Designing a nanobody against an acyl carrier protein

How does a binder grip a small, acidic protein whose greasy patches lie right beside its charges? Burying a hydrocarbon side chain is usually favorable, but taking water from a carboxylate is costly unless a polar partner replaces it. That was the problem posed by this acyl carrier protein from Gammaproteobacteria, and the binder was a nanobody. All structures and binding effects here were predicted by evaluating modelled interfaces, and none was measured.

Target sequence: MNDTTIIEQPTIEEIQTETKKLLAKRLSITESEVDLNKTFTGYGLDSIDAITLIGDLEDQYDIELPSTLLWDFNNINEMAEYVANNFKDLTL

Starting nanobody: QVQLQESGGGLVQPGGSLRLSCAASGSISGAILLGWYRQAPGKQRELVAAIVGEDRTDYADSVKGRFTISRDNAKNTVYLQMNSLKPEDTAVYYCTAIFRDEPYPYWGQGTQVTVSS

In silico complex, binder last:
């Protein structure tokens, strides 16, 4: 359904940046401490944190993501590529 | 709204086993996360085990190989089989669930597990 709100398709870099912000906030670290190639498990995220971060991304872009997203992809780079390349199919 | 109620806690000797149950007041088949967390006095609540989505499991390193999470959707119940228990496993164990349309976790009231001689 067409409405007055338009969500522009994000670039890989935009998703990387937003994910860094969300991850840094959850871990209470600075964004510069987030390495795009470090594994999600290497950050020590627990399952609730991972699910909540996925939900934050869904809200940011108004999309539906797999609940297993952060287990399916090893790092922010791989996850961001998936989301960007599949964005149209993920749009609600 | 779902209510979660834990049972099966108690006092057990080191090396012993316990099976925790978490009964839900409604269906758990749609949960995106079903899990067990624990909190020892003076410590933060920590993940023990979770089922993510339909069948992916996630365990704390400290319990891998000793604990097994499972569920029975027909009974709306989540289980935690705890084997080879250690004093370090002493804590209040909490059941949790997250559903896609409800962004905040539901929590049970907790059940005490004490591992001591």
């Amino acid at each position: 359904m067409n409405d007055t709100t338009i969500i522009e398709q994000p670039t890989i870099e935009e998703i990387q940046t937003e994910t860094k912000k969300l991850l840094a906030k959850r871990l209470s670290i600075t964004e510069s401490e987030v390495d795009l190639n470090k594994t999600f498990t290497g950050y020590g995220l627990d399952s609730i944190d991972a699910i909540t971060l996925i939900g934050d991304l869904e809200d940011q872009y108004d999309i539906e993501l797999p609940s297993t997203l952060l287990w399916d992809f090893n790092n922010i780079n791989e996850m961001a590529e998936y989301v960007a390349n599949n964005f149209k199919d993920l749009t609600l | 709204q779902v209510q979660l109620q834990e049972s099966g806690g108690g006092l057990v000797q080191p090396g012993g086993s316990l099976r925790l149950s978490c009964a839900a007041s409604g269906s758990i088949s749609g949960a995106i996360l079903l899990g067990w967390y624990r909190q020892a006095p003076g410590k933060q609540r920590e993940l023990v085990a979770a089922i993510v989505g339909e069948d992916r499991t996630d365990y704390a390193d400290s319990v891998k190989g000793r604990f097994t999470i499972s569920r029975d959707n027909a009974k709306n119940t989540v289980y935690l089989q705890m084997n080879s228990l250690k004093p370090e496993d002493t804590a209040v164990y909490y059941c949790t669930a997250i559903f896609r349309d409800e962004p905040y976790p539901y929590w049970g009231q907790g059940t005490q597990v004490t591992v001591s001689s």

Numbering runs sequentially along each chain, without an antibody numbering scheme. At the start, the nanobody's I32, L33 and I98 gathered around the target's I51, while its Y37 and W107 lay against the target's I48. Its CDR2 reached the target's W71, and R100 in CDR3 met the target's E58 and E64. Each variant was made from the incumbent, the best design so far, and compared with it.

The first variant combined L33F, R56I and R100K, and predicted affinity was essentially unchanged. In CDR1, F33 covered the same target residues as the leucine: S47, I48 and I51. In CDR2, I56 gave up a salt bridge to the target's D72 and a hydrogen bond to the W71 backbone, resting on T68 and W71. K100 still touched the target's E64 but lost the arginine's polar bonds. The contacts did not explain why those losses were tolerated, and the edits were not kept.

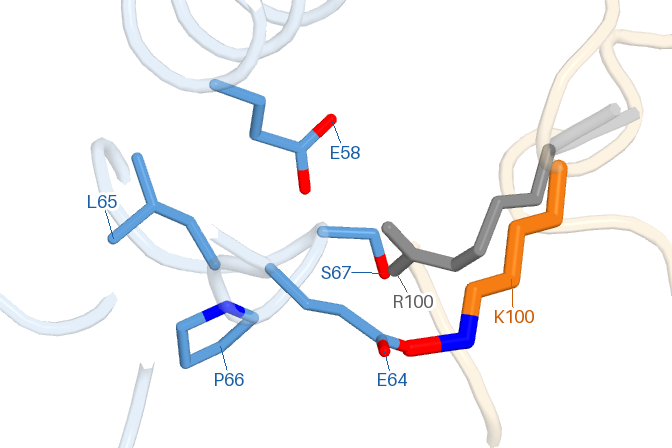
R100K near the target's E58, E64 and L65, with the old side chain gray, the new one orange and target residues blue. In every panel, a dashed line is a polar contact in that particular model; some don't hold up in repeat predictions, and the text doesn't count them.

With G53R in CDR2, the modelled interface deteriorated sharply. The glycine had only grazed the target's S67, and with arginine there the nanobody could not be placed reliably. Perhaps there was no room for a side chain, or the loop needed a backbone shape that glycine adopts easily.

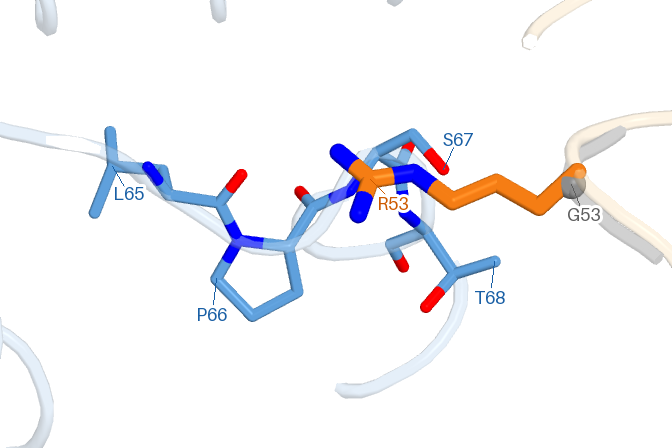
G53R laid onto the earlier design's pose, beside the target's L65, P66, S67 and T68.

Pairing D58E with R100Q gave lower predicted affinity. The longer acid in CDR2 moved its hydrogen bond from the target's S47 to W71, and the nanobody's V52 lost touch with the target's T68. Neutral Q100 made no lasting contact where arginine had bridged two target glutamates. The lost charge was a plausible cause, though neither edit was tested alone.

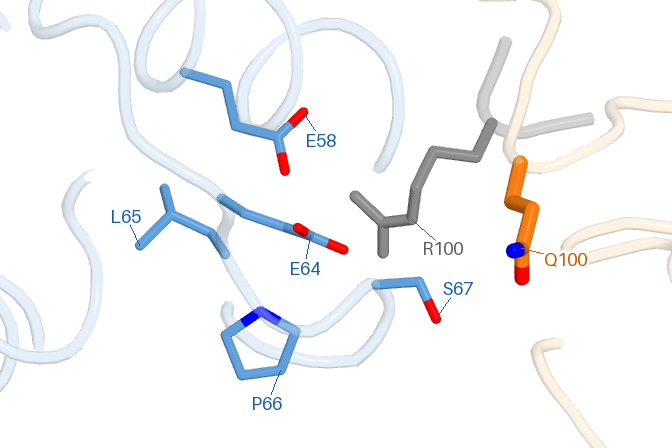
R100Q with the target's E58, E64, L65 and S67.

Next came I32M, A50L and P105L, and predicted affinity was far lower. The original residues had lain against the target's I51 and S67, near its S47, and on its I48, respectively. The variant yielded no trustworthy pose, so there were no new contacts to read and no single edit to blame.

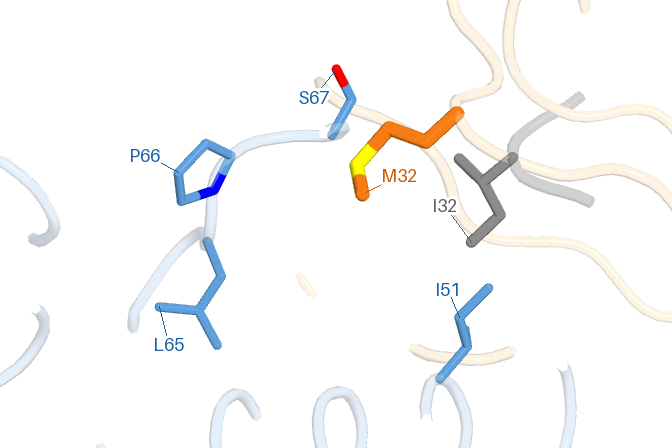
I32M beside the target's I51, L65, P66 and S67.

V52F and G53T together made the modelled interface deteriorate severely. The nanobody's V52 had sat against the target's T68 and W71, but with both CDR2 residues enlarged, no dependable binding mode emerged. This second replacement of G53 fitted the idea of a cramped turn, although the phenylalanine could also have been responsible.

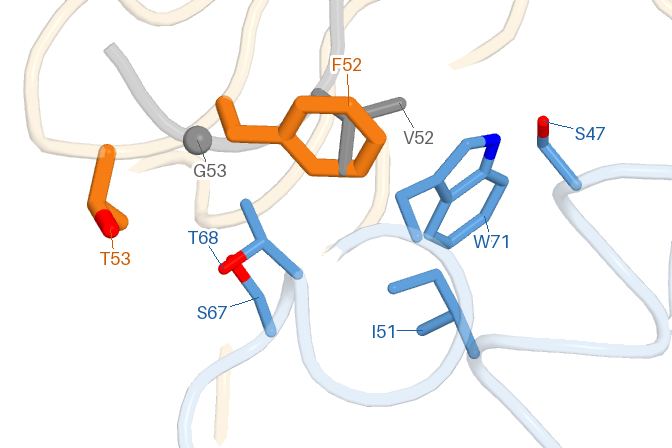
V52F and G53T with the target's S67, T68 and W71.

P103A left predicted affinity about where it was. Neither proline nor alanine at this CDR3 position held a contact with the target, and the proline ring appeared dispensable. The starting design remained the incumbent.

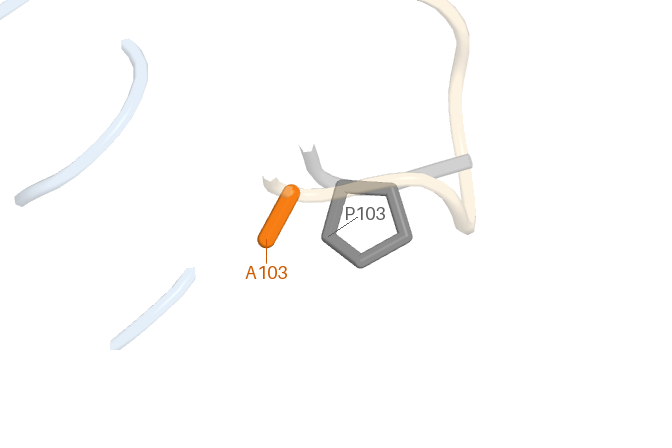
P103A, with no target residue close enough to be drawn.

When R56T was combined with P103R, the modelled interface improved. T56 still leaned on the target's W71, although the backbone hydrogen bond and the salt bridge to D72 were gone. R103 now reached the target's helix, lying over G55, hydrogen bonding to its backbone and pairing with E58 and D59. A long cation suits that acidic stretch and probably supplied the gain, but the two edits were not separated. Both were carried forward.

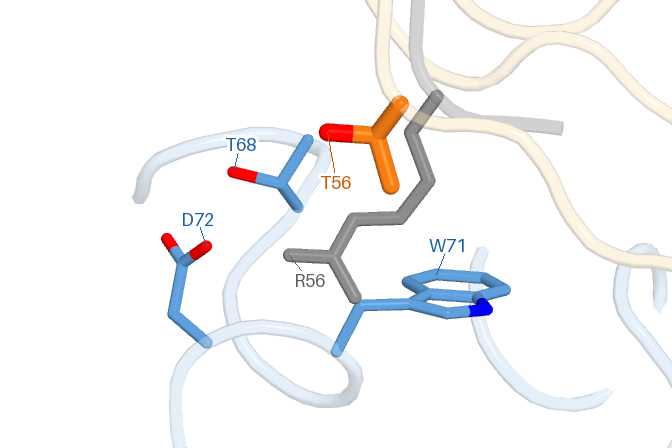
R56T beside the target's T68, W71 and D72.

I32R, made alone, gave higher predicted affinity. Like isoleucine, the arginine lay against the target's I51 and S67, but it added a salt bridge to E58 and hydrogen bonds to S67 and the L65 backbone. Its hydrocarbon stem apparently did the packing while its charged tip served the polar rim. The nanobody's R103 meanwhile traded the target's E58 for D56 and lost its hydrogen bond to G55. This variant became the incumbent.

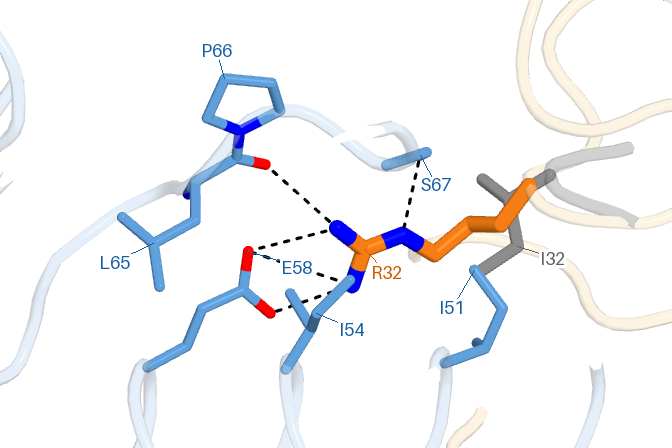
I32R among the target's I51, E58, L65 and S67.

The combination of R32A, T56R and R100M produced much lower predicted affinity. A32 kept only the contact with the target's I51, M100 merely brushed L65 and S67, and R103 lost its bridge to D56. R56 regained its original bonds to the target's W71 and D72, which evidently could not make up for removing both arginines around the target's E58.

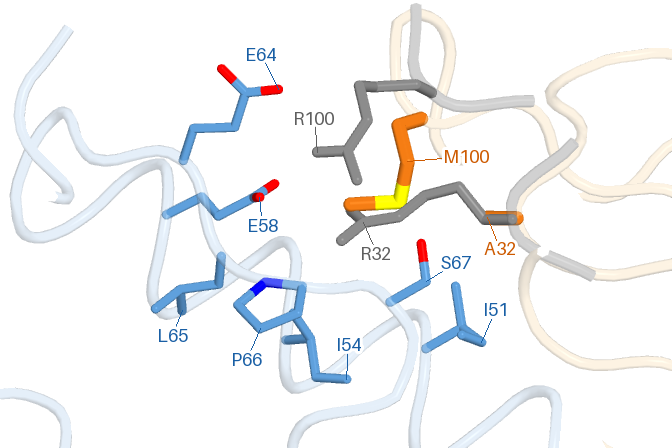
R32A and R100M with the target's I51, E58, E64, L65 and S67.

On its own, R32L caused the modelled interface to deteriorate. Leucine preserved the packing on the target's I51 and S67 but could form neither the salt bridge nor the hydrogen bonds, and the nanobody's R100 also lost a hydrogen bond to S67. Like the earlier comparison with isoleucine, this suggested that arginine's advantage lay in its polar tip.

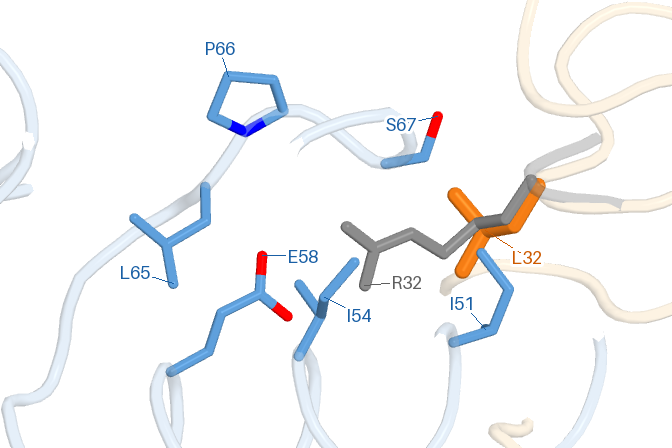
R32L beside the target's I51, E58, L65 and S67.

Y104F made no real difference to predicted affinity, and the incumbent stayed. Neither ring at this CDR3 position engaged the target consistently. The neighboring R103 lost its bridge to the target's D56 at no apparent cost.

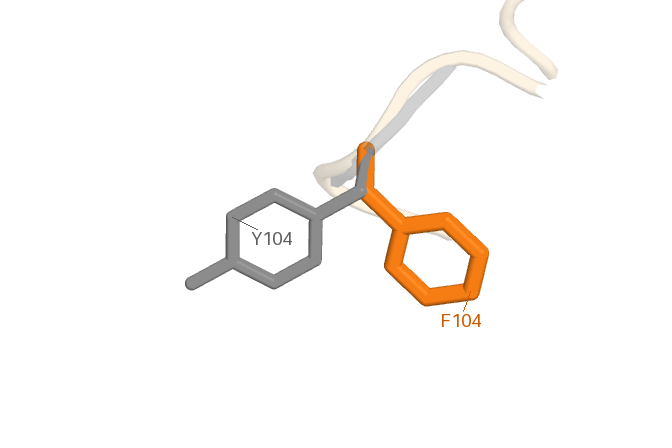
Y104F, with no target residue near enough to show.

For R32F, L33P and T56V, predicted affinity was dramatically lower. F32 touched only the target's S67, losing I51 and all the arginine's polar bonds. P33 kept the leucine's partners, and V56 lay on the target's T68 and W71. CDR2 picked up other contacts, but the nanobody's I98 came away from the target's I48 and I51. Proline may have distorted CDR1, compounding the loss of the arginine.

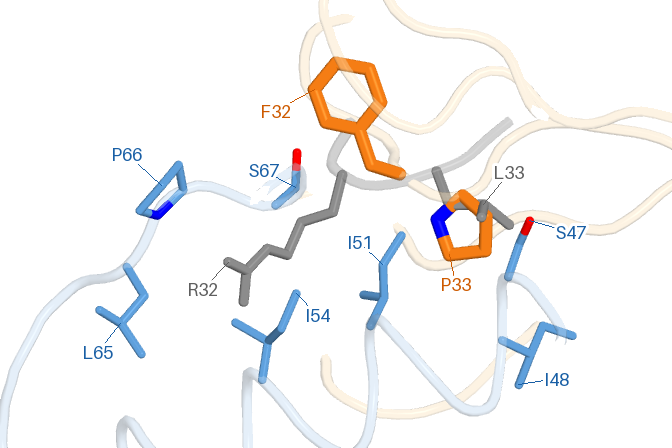
R32F and L33P with the target's S47, I48, I51 and S67.

G30D, D58L and Y104G were tried together, and predicted affinity was higher. Positions 30 and 104 had no stable target contact before or after. At position 58, an aspartate hydrogen bonded to the target's S47 gave way to a leucine against W71, and the nanobody's Y37 switched a hydrogen bond from the target's I48 backbone to S47. T56 let go of the target's W71, and R100 of S67. Putting hydrocarbon against the indole, and sparing a carboxylate from burial, seemed the likeliest benefit, though the other edits could have influenced loop shape. All three entered the incumbent.

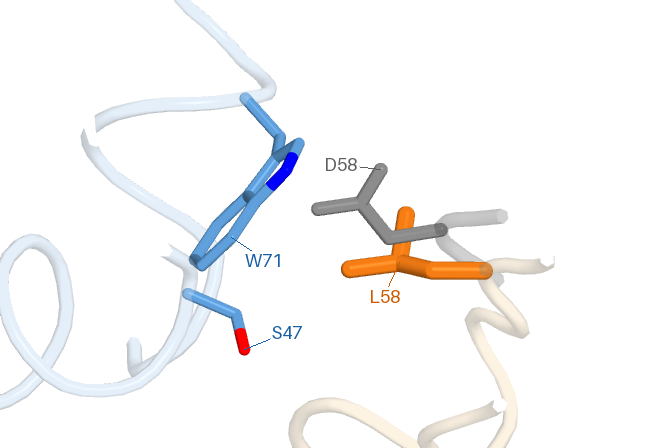
D58L with the target's S47 and W71.

Under R32L, L58D and R100K, the modelled interface deteriorated badly. L32 hardly reached the target's I51 and S67, D58 left W71 for S47, and K100 retained only a salt bridge to E64. The nanobody's Y37, V52 and R103 each lost a contact too. With both the charged network and the tryptophan packing thinned, the damage was probably shared.

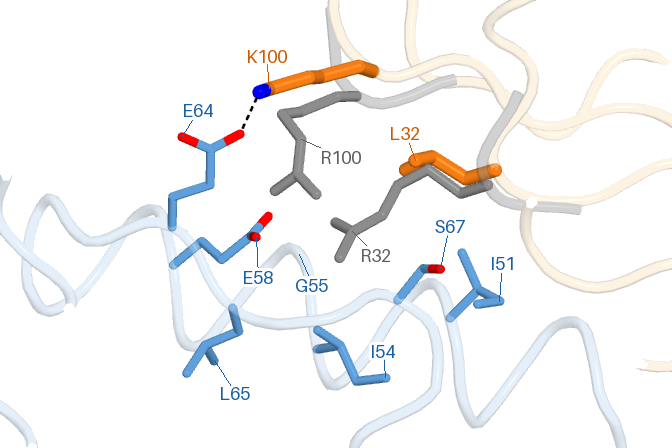
R32L and R100K with the target's I51, E58, E64 and S67.

Predicted affinity came out lower for V52I with L58F. I52 kept valine's contacts with the target's S67, T68 and W71, whereas F58 failed to settle on W71, and Y37 lost its hydrogen bond to the target's S47. The contacts pointed toward the phenylalanine without isolating it.

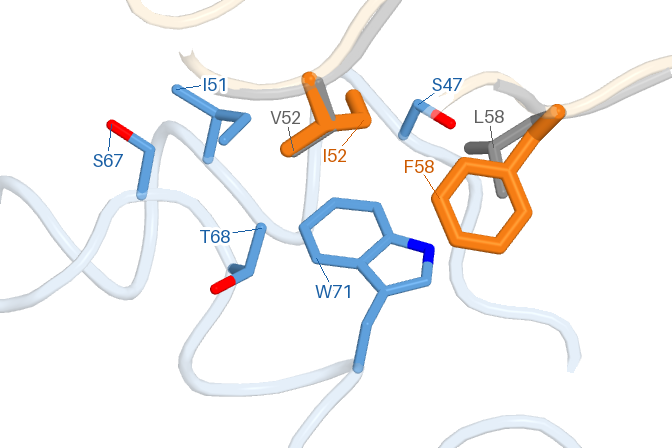
V52I and L58F near the target's S47, S67, T68 and W71.

R32P with L58F gave a modelled interface that deteriorated relative to the incumbent. This time F58 did rest on the target's W71, but P32 touched only I51, with none of arginine's polar bonds. R103 shifted from the target's T52 and D56 to E58, and Y37 again lost S47. New contacts from the nanobody's R100 and P105 apparently did not compensate.

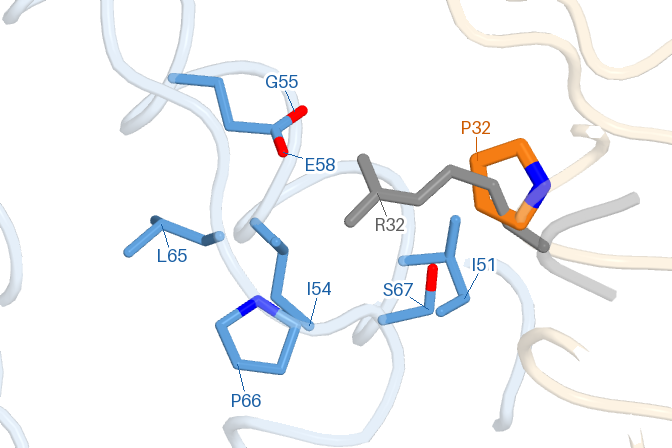
R32P beside the target's I51, E58, L65 and S67.

The single edit L58Y led to lower predicted affinity. Tyrosine lay against the target's W71 as leucine had, while Y37 lost its bond to the target's S47 and P105 gained contact with I48. Taken with the phenylalanine variants, this suggested that an aromatic ring fitted this spot less well than leucine.

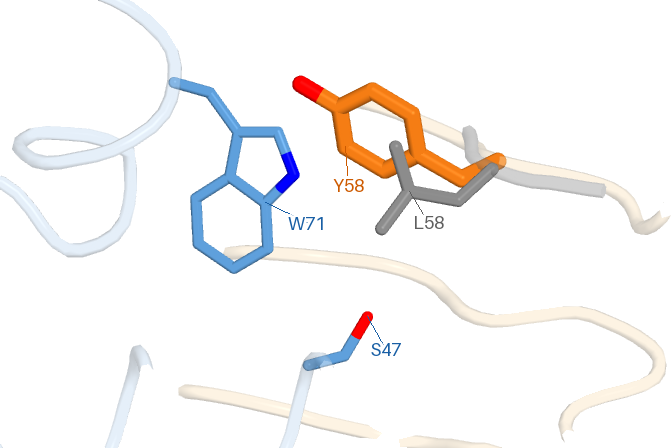
L58Y with the target's S47 and W71.

With L58I and I98V, the modelled interface held about steady, and the incumbent was retained. I58 maintained the contact with the target's W71. The shorter V98 in CDR3 kept the target's I51 but lost I48, which P105 now touched. The bond from Y37 to the target's S47 vanished here too, so its loss alone probably did not explain the aromatic results.

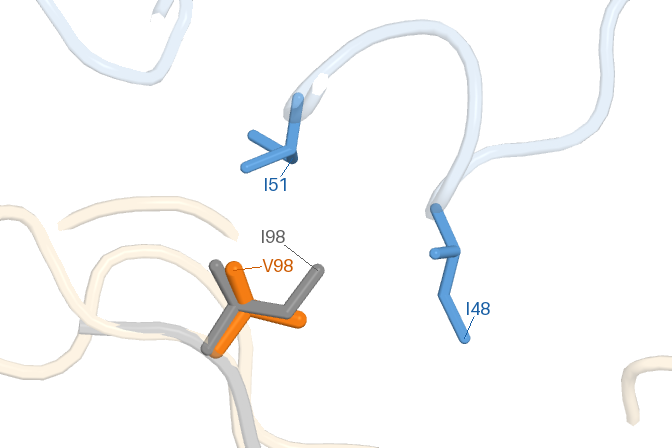
I98V beside the target's I48 and I51.

The best design overall carried G30D, I32R, R56T, D58L, P103R and Y104G. Its predicted affinity was far higher than that of the start, and its interface was modelled with confidence.

Final nanobody: QVQLQESGGGLVQPGGSLRLSCAASGSISDARLLGWYRQAPGKQRELVAAIVGEDTTLYADSVKGRFTISRDNAKNTVYLQMNSLKPEDTAVYYCTAIFRDERGPYWGQGTQVTVSS

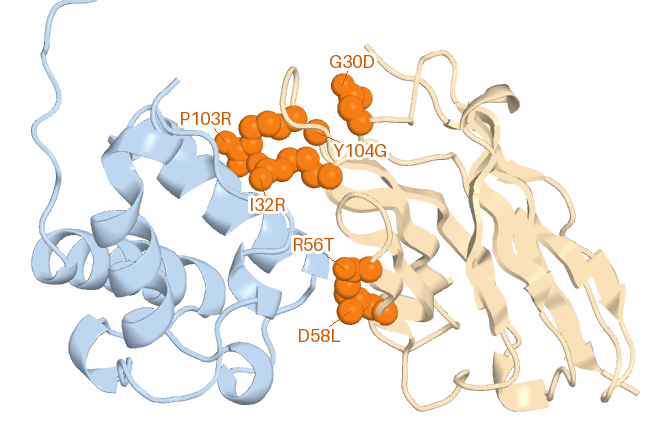
The final complex, with the target pale blue, the nanobody pale orange and side chains that differ from the start as orange spheres.

What did this target want from a binder? The predictions favored a hydrophobic center bordered by arginines. The nanobody's L33, Y37, I98 and W107 covered the target's I48 and I51, with Y37 also hydrogen bonding to D46 and S47. Against the target's W71, the predictions favored compact aliphatic side chains: valine at binder position 52, and leucine or possibly isoleucine at 58. The best-supported preference was arginine at 32, able both to pack on the target's I51 and to pair with E58. The nanobody's R100 served the target's E58 and E64, and its R103 served D56 and D59, though those preferences rested on combined edits, and lysine at 100 was once tolerated. The predictions argued against nonpolar residues at 32, uncharged ones at 100, aromatic rings at 58, and bulkier replacements for the nanobody's G53.